The target was a transcriptional regulator from Bacillota, or possibly one domain of it, and the binder was a nanobody.

Target sequence: MTTTNQGFEIIQDIMKLRWIPEILMTISMGYSNYSDILNHIEGLSHTELNRKLALLTEKKAIIKESDHIRSGYILTDFGSDLEHIFKHFLDIAEKYEPLLAK

Starting nanobody: QVQLAETGGGLVQPGGARTLSCAASESISSFFALGWYRQAPGKPRELVAEIKNNGHEVYGDSLKGRFTISRDNAANTVNLQMNNLAPEDTALYYCNAVKETRDDNYEYWGQGTQVTVSS

Structure prediction before any mutation:
């Protein structure tokens, strides 16, 4: 059984990296190929995107699929769960912004 | 095989300006991203500027305003205007270009051009 600290660290080590939440959310929105992901995230360079897609693939949060026309990335069940966690963080931050801004 | 060739490097006085130019062996319109990176001795390569096919520009931290990336379709070059240069800007500057294919993306690098800022 994974201890609470160990389980938290596994997720935190992925989610704390710059651009990971943005990339997961972008793929979840349906932007699946490399150029669409890069263009949707305005401040993201291709070097960072390439590095982060490799990491997410290694961690099995995304997989690359090809159809007869284009290849693209999709979220795995794990990647989808990570994206949902991040969206919940954003919901909490937005909901409690008036209190937290004090 | 795409070839990228940087020009414009050299010795520059502090506060000076310089334009780097990168010529490509095929039309620069064929790349969905074009950019400049730099590497100082003992440091990792870092982004200086990138221009995407949709016209968006990305700059390295604290470089926006001093450095400007642009495309010159007539000359088939991607250019980096550098202003108010300081010793910390001393580095080997690399041109970079990215193509997307159906199956993957490919990036290409030039050999680099040295910019040295000294008093």
């Amino acid at each position: 059984m994974t201890t609470t600290n160990q389980g938290f660290e596994i997720i935190q080590d992925i989610m704390k990296l710059r651009w990971i939440p943005e990339i997961l959310m972008t793929i979840s929105m349906g932007y699946s190929n490399y150029s669409d992901i890069l263009n949707h995230i305005e401040g993201l360079s291709h070097t960072e995107l390439n590095r982060k897609l490799a990491l997410l693939t290694e961690k099995k949060a995304i997989i690359k699929e090809s159809d007869h026309i284009r290849s693209g990335y999709i979220l795995t069940d794990f990647g989808s769960d990570l994206e949902h966690i991040f969206k919940h963080f954003l919901d909490i931050a937005e909901k409690y912004e008036p209190l937290l801004a004090k | 095989q795409v070839q990228l060739a940087e020009t414009g490097g050299g010795l520059v006085q502090p506060g000076g300006a310089r334009t780097l130019s990168c010529a490509a062996s095929e039309s620069i319109s064929s790349f969905f991203a074009l950019g400049w990176y730099r590497q100082a001795p003992g440091k990792p390569r870092e982004l200086v500027a990138e221009i995407k096919n949709n016209g968006h520009e990305v700059y390295g931290d604290s470089l926006k305003g001093r450095f400007t990336i642009s495309r010159d379709n007539a000359a088939n070059t991607v250019n980096l205007q550098m202003n108010n240069l300081a010793p910390e800007d001393t580095a080997l500057y690399y041109c970079n270009a990215v193509k997307e294919t159906r199956d993957d993306n490919y990036e290409y690098w030039g050999q680099g051009t040295q910019v040295t800022v000294s008093s």

The site spanned target helix residues Y34, S35, L38, N39, H46 and T47, the adjoining loop residues N33 and I41 to S45, and a strand-and-loop segment from K64 to S71. Numbering runs sequentially along each chain rather than by an antibody scheme. All structures and effects on binding were computed, so they are plausible estimates and not measurements. Each mutant was made from the running best and compared with it.

## Mutant 1: N96->W

Benchmarked against the running best, the N96->W mutant ranked about equally for predicted binding. In CDR3, N96 had hydrogen-bonded to target H46. With the much larger tryptophan, the binder could not be placed reliably, so the tie was weak evidence that the position accepted bulk. The starting design was retained.

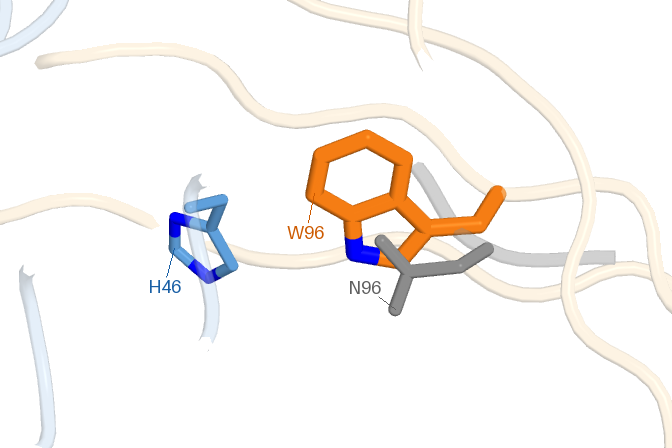
N96->W is shown near target H46, with the old side chain gray, the new one orange and target residues blue. The close-ups each come from a single predicted structure, whose polar contacts are dashed; the text counts only contacts that most of the models share.

## Mutant 2: N53->F and N105->S

With N53->F and N105->S in place, predicted binding fell. N53 in CDR2 had hydrogen-bonded to target N39, and N105 in CDR3 had rested against target Y34. Phenylalanine cannot form that bond, and serine offers less surface to an aromatic ring. Either might have mattered, but the modelled pose was uncertain. Neither mutation was kept.

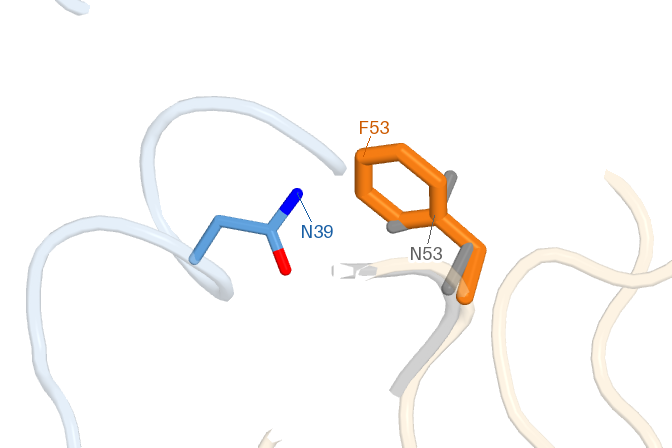
N53->F is shown near target N39, with the mutant laid onto the earlier design's pose.

## Mutant 3: H56->Q and N105->L

Together, H56->Q and N105->L probably improved binding, according to the prediction. In CDR2, Q56 preserved the histidine's packing against target E42 and added a hydrogen bond to the backbone of target N39, as did the binder's N54. L105 met target Y34 as the asparagine had, but with a nonpolar side chain plausibly better suited to the ring. The binder's K52 lost its bond to the target E42 backbone. The credit could not be divided, and both mutations entered the running best.

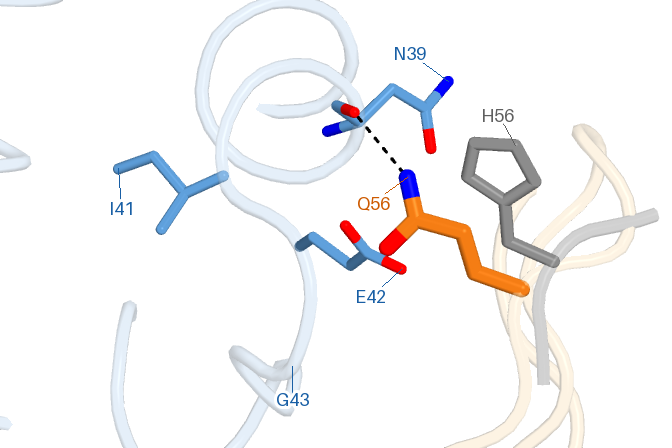
H56->Q is shown with target N39, I41, E42 and G43.

## Mutant 4: A33->V and K52->H

Against the running best, the mutant carrying A33->V and K52->H ranked far higher for predicted binding. In CDR1, A33 had only grazed target L38, whereas the larger valine packed against target H46. In CDR2, histidine kept the lysine's contact with target L38 but gave up its hydrogen bonds to the backbone of target L38, I41 and L44.

Better nonpolar packing may have outweighed those bonds, particularly since burying a lysine's charge is costly. Both mutations were carried forward, their separate effects unknown.

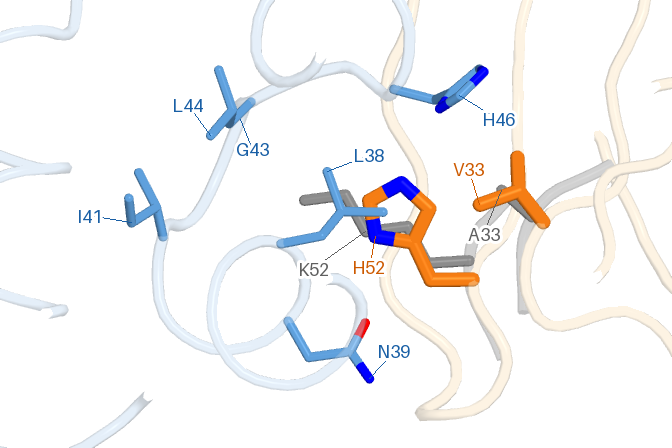
K52->H and A33->V are shown with target L38, N39, I41, G43, L44 and H46.

## Mutant 5: H52->M and N53->S

With H52->M and N53->S, predicted binding dropped sharply. H52 had lain against target L38, and N53 had hydrogen-bonded to target N39. The mutations exchanged a flat ring for a flexible chain and shortened the neighboring polar group. No dependable pose emerged to show which mattered, and the pair was discarded.

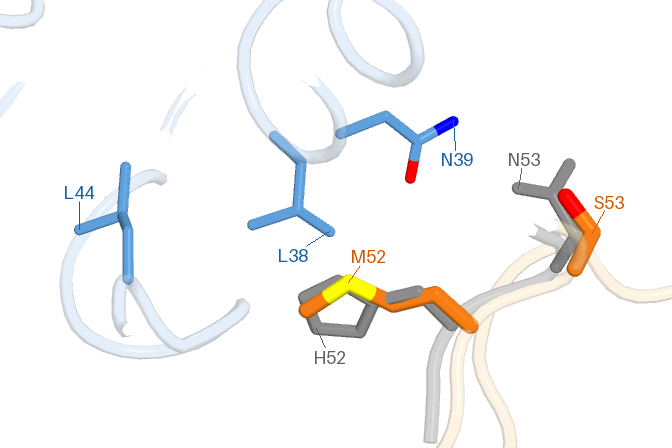
H52->M and N53->S are shown with target L38, N39 and L44.

## Mutant 6: V58->N

V58->N was predicted to impair binding severely. This CDR2 valine had packed along target G43, L44 and S45. Asparagine still touched target G43 and gained a hydrogen bond to the target L44 backbone, but covered less of the loop. A close nonpolar fit was apparently worth more here than the new bond, and valine stayed.

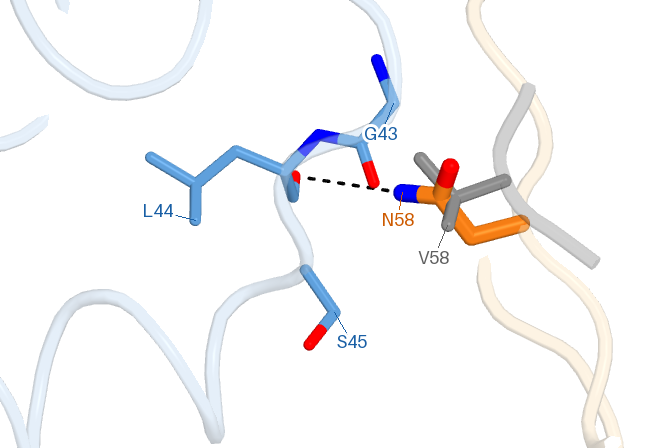
V58->N is shown with target G43, L44 and S45.

## Mutant 7: V58->M and E100->D

Compared with the running best, the mutant with V58->M and E100->D ranked far lower for predicted binding. V58 had fitted against the target's G43 to S45 stretch. E100 in CDR3 had hydrogen-bonded to the backbone of target Y34 and S35 and to the S35 side chain. Aspartate keeps the charge with less reach, while methionine is longer than valine. The pose was too uncertain to implicate either, and both were dropped.

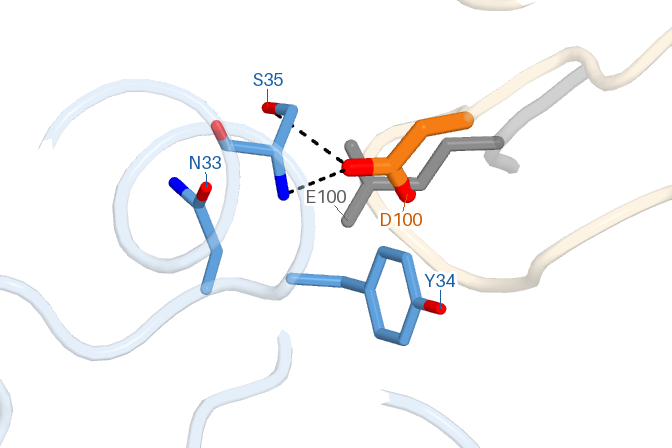
E100->D is shown with target N33, Y34 and S35.

## Mutant 8: E100->Q

With E100->Q alone, predicted binding fell steeply. Glutamine kept the hydrogen bond to the target S35 backbone but lost those to the target Y34 backbone and S35 side chain. The binder's E107 also stopped packing against target H46.

Target Y34 and S35 lay at the start of a helix, where free backbone NH groups typically welcome a carboxylate. Since glutamine has nearly the same shape as glutamate, the charge and the second acceptor oxygen were the likely missing features. E100 was retained.

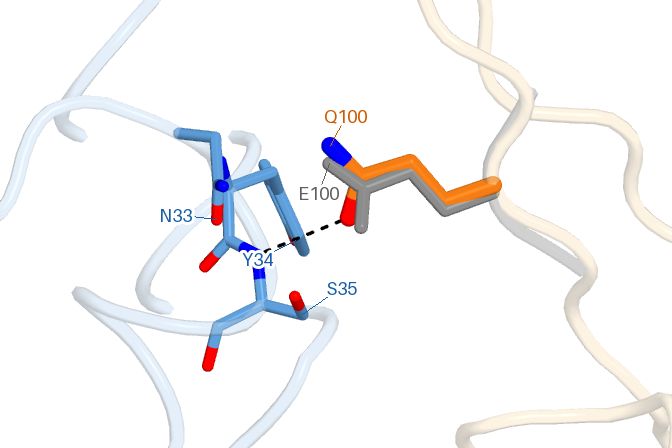
E100->Q is shown with target N33, Y34 and S35.

## Mutant 9: F32->I

F32->I was expected to strengthen binding. In CDR1, phenylalanine had contacted target Y34, S35 and L38, while isoleucine touched only Y34 and S35. The binder's E100 also ceased packing against target Y34. The contacts did not explain the gain, although a smaller hydrophobic side chain may have fitted more comfortably beside the helix. This mutant became the running best.

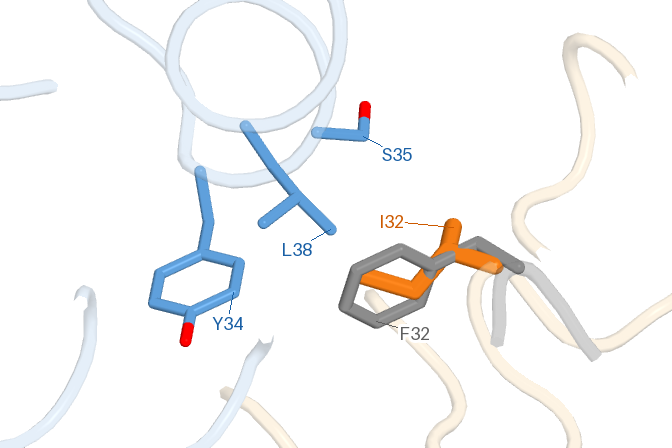
F32->I is shown with target Y34, S35 and L38.

## Mutant 10: E100->A and R102->G

Set against the running best, the mutant with E100->A and R102->G ranked lower for predicted binding. A100 made no lasting contact in place of the glutamate's bonds to target Y34 and S35. R102, also in CDR3, had hydrogen-bonded to the backbone of target D67 and R70 and packed against target H68 and S71; glycine merely brushed S71.

Neither mutation was kept. The contacts did not explain why so much trimming cost less than E100->Q had on the preceding running best.

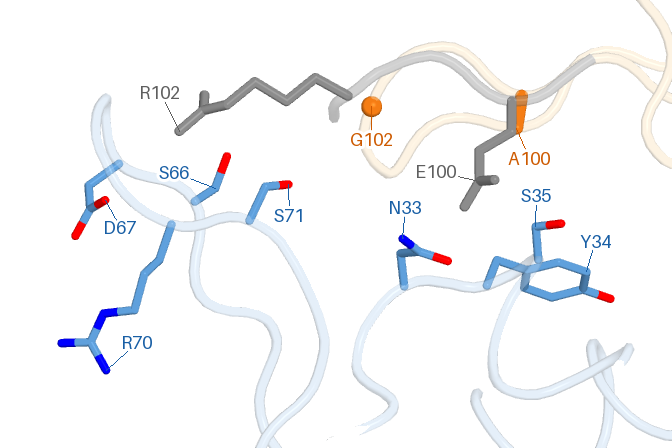
R102->G and E100->A are shown with target N33, Y34, S35, S66, D67, R70 and S71.

## Mutant 11: I32->D and N53->T

With I32->D and N53->T in place, predicted binding declined greatly. Aspartate touched target S35 but lost the isoleucine's packing against target Y34, whereas threonine preserved the hydrogen bond to target N39. Elsewhere, CDR2 gained contacts and CDR3 lost bonds to target R70 and S71. A charge at a formerly hydrophobic contact was the likelier cause, though it was not isolated. The pair was rejected.

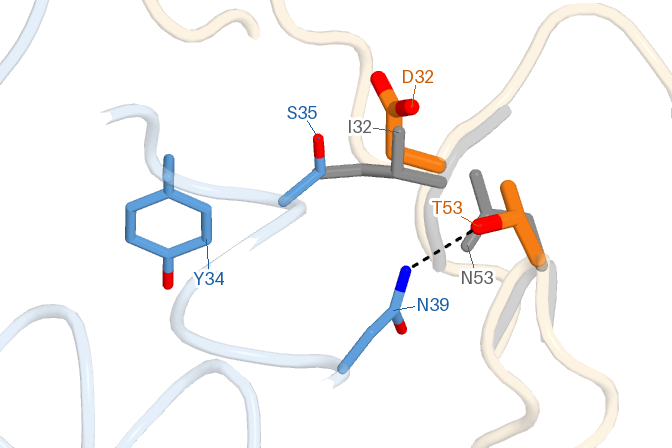
I32->D and N53->T are shown with target Y34, S35 and N39.

## Mutant 12: E50->H and E107->N

E50->H with E107->N was predicted to weaken binding greatly. E50 in CDR2 had packed against target S45 and H46 and hydrogen-bonded to the H46 backbone. E107 in CDR3 had both bonded to and packed against that same histidine. Removing both carboxylates may have undone this part of the interface, but the model found no trustworthy arrangement. Both glutamates stayed.

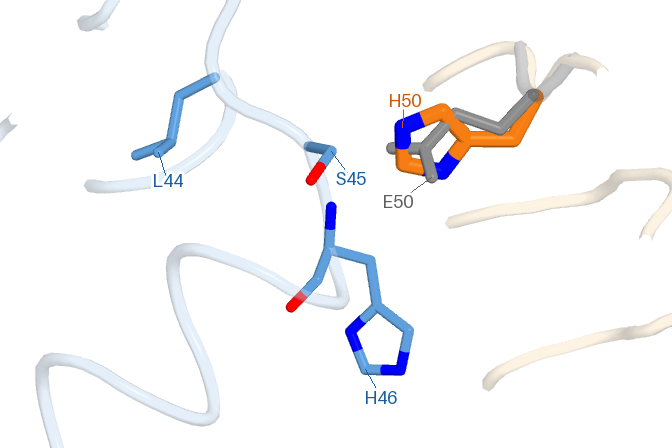
E50->H is shown with target L44, S45 and H46.

## Mutant 13: E100->T and D103->W

Relative to the running best, the mutant with E100->T and D103->W ranked far lower for predicted binding. Threonine, short and neutral, made no persistent contact where glutamate had bonded to target Y34 and S35. In CDR3, W103 kept a main-chain bond to target K64 but traded the aspartate's bonds to target S66 and S71 for packing against S66. The loss of E100 could have sufficed, leaving the tryptophan's effect unresolved. Neither was adopted.

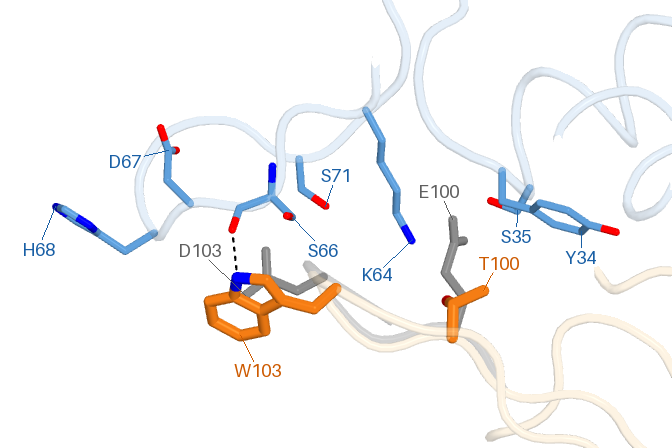
D103->W and E100->T are shown with target Y34, S35, K64, S66, D67, H68 and S71.

## Mutant 14: D103->K and L105->I

With D103->K and L105->I, predicted binding stayed about level. Lysine lost the hydrogen bonds to target S66 and S71 but retained the main-chain bond to target K64, while isoleucine packed against target Y34 as leucine had. Tolerance of a charge reversal suggested that the side chain at binder position 103 mattered little, unless the mutations offset each other. The running best was unchanged.

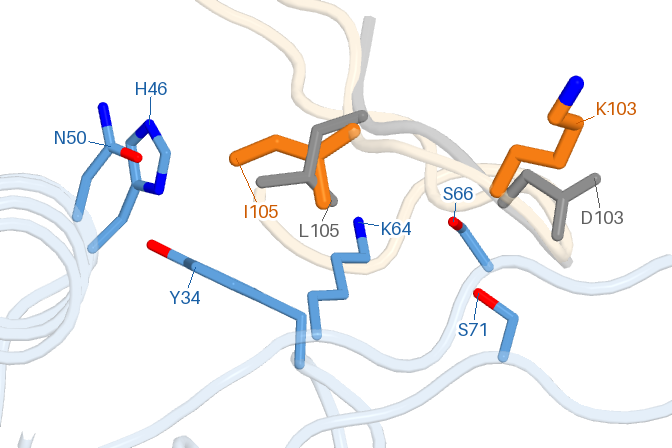
D103->K and L105->I are shown with target Y34, H46, N50, K64, S66 and S71.

## Mutant 15: E50->T and E100->M

Combining E50->T and E100->M was expected to impair binding heavily. The glutamates had hydrogen-bonded to the target backbone, E50 at H46 and E100 at Y34 and S35. Threonine is shorter and methionine largely nonpolar, so neither was likely to reproduce those bonds. The binder's placement was uncertain, and both mutations were set aside.

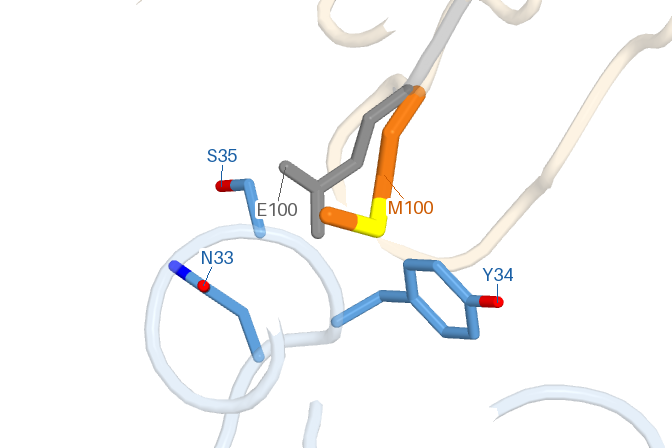
E100->M is shown with target N33, Y34 and S35, with the mutant laid onto the earlier design's pose.

## Mutant 16: H52->E and D103->Q

Benchmarked against the running best, the mutant with H52->E and D103->Q ranked far lower for predicted binding. H52 had packed against target L38, and D103 had bonded to target K64, S66 and S71. No reliable complex was modelled. Because position 103 had seemed permissive, suspicion fell on the negative charge introduced beside target L38, though this remained an inference. Neither mutation was kept.

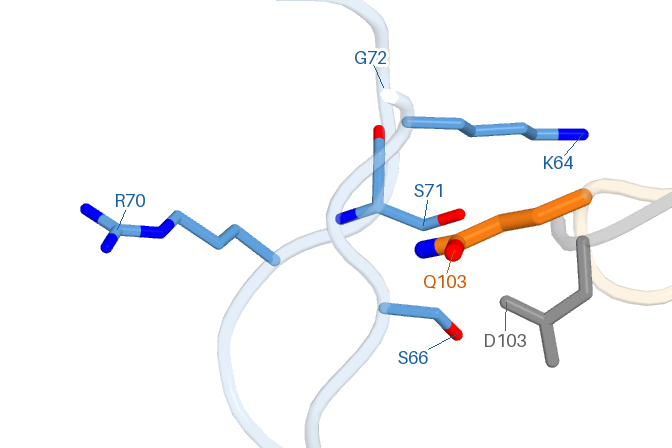
D103->Q is shown with target K64, S66, R70, S71 and G72, with the mutant laid onto the earlier design's pose.

## Mutant 17: E50->P

With E50->P in place, predicted binding fell sharply. Proline removed the side chain that had packed against target S45 and H46 and bonded to the H46 backbone. It can also distort a nanobody's own strand, and without a credible pose, lost contacts could not be distinguished from a disturbed fold. E50 remained.

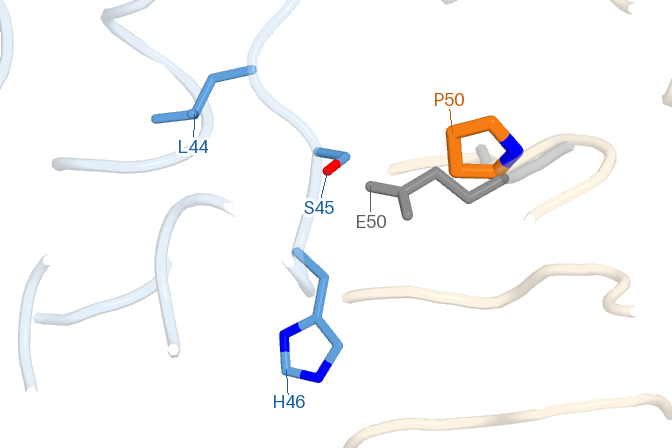
E50->P is shown with target L44, S45 and H46, with the mutant laid onto the earlier design's pose.

## Mutant 18: Q56->H and V58->W

Q56->H with V58->W probably impaired binding, as modelled. Glutamine had hydrogen-bonded to the backbone of target N39 and G43, whereas the restored histidine scarcely reached N39. Tryptophan kept the valine's contact with target S45 but lost that with target G43, despite its greater size. Both rings seemed to follow the target surface less closely, and neither was carried forward.

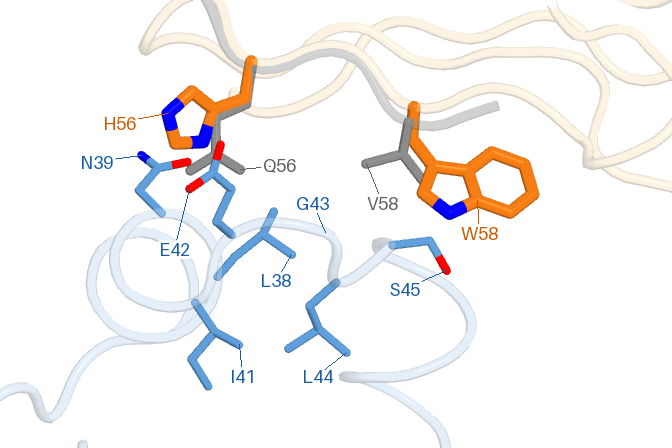
Q56->H and V58->W are shown with target L38, N39 and I41 to S45.

## Mutant 19: I32->F and E107->T

Against the running best, the mutant with I32->F and E107->T ranked far lower for predicted binding. Phenylalanine regained its contact with target L38, while threonine hardly touched target H46, which glutamate had bonded to and packed against. The binder's R102 also lost bonds to target R70 and S71. F32 alone had carried a smaller penalty, judging from mutant 9, so E107->T probably added to the loss. Both were discarded.

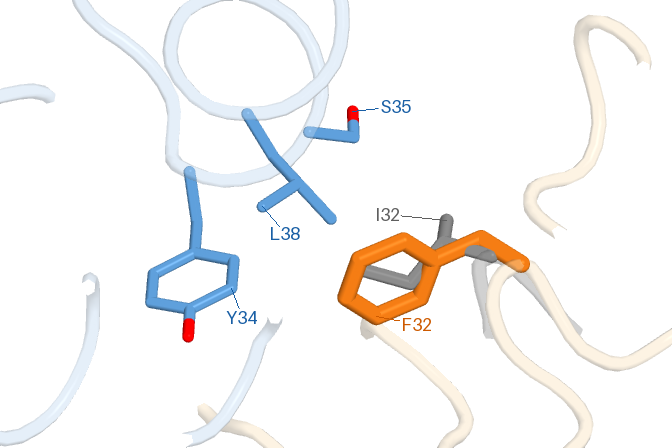
I32->F is shown with target Y34, S35 and L38.

## The resulting design

The best design overall was mutant 9, carrying F32->I, A33->V, K52->H, H56->Q and N105->L. It ranked far above the start for predicted binding, and its interface was modelled with confidence.

Final nanobody: QVQLAETGGGLVQPGGARTLSCAASESISSFIVLGWYRQAPGKPRELVAEIHNNGQEVYGDSLKGRFTISRDNAANTVNLQMNNLAPEDTALYYCNAVKETRDDLYEYWGQGTQVTVSS

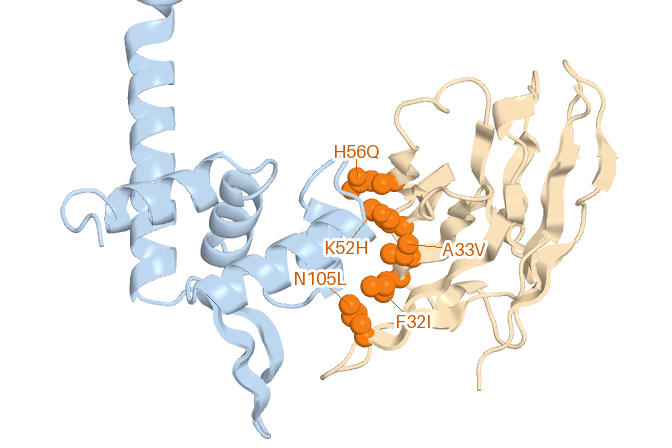
The whole final complex is shown with the target pale blue, the binder pale orange and the side chains that differ from the start as orange spheres.

## What the target wanted

The predictions favored glutamates reaching the target's helices: binder E100 at target Y34 and S35, and binder E50 and E107 around target H46. The evidence was clearest for E100, which even glutamine could not replace.

Around these, they favored modestly sized nonpolar side chains: binder I32 and L105 against target Y34, V33 against target H46, and V58 along the target loop at G43 and S45. Binder H52 against target L38, and Q56 and N53 bonding to target N39, completed the favored arrangement, although these, like V33 and L105, were never tested singly. Binder R102 contacted the target segment from D67 to S71, while position 103 appeared to tolerate a different side chain.

The predictions argued against shortening or neutralizing the three glutamates, against proline at binder position 50 and asparagine at 58, and more tentatively against acidic residues at 32 and 52 or extra bulk at 58. An added hydrogen bond or a larger side chain did not by itself improve predicted binding.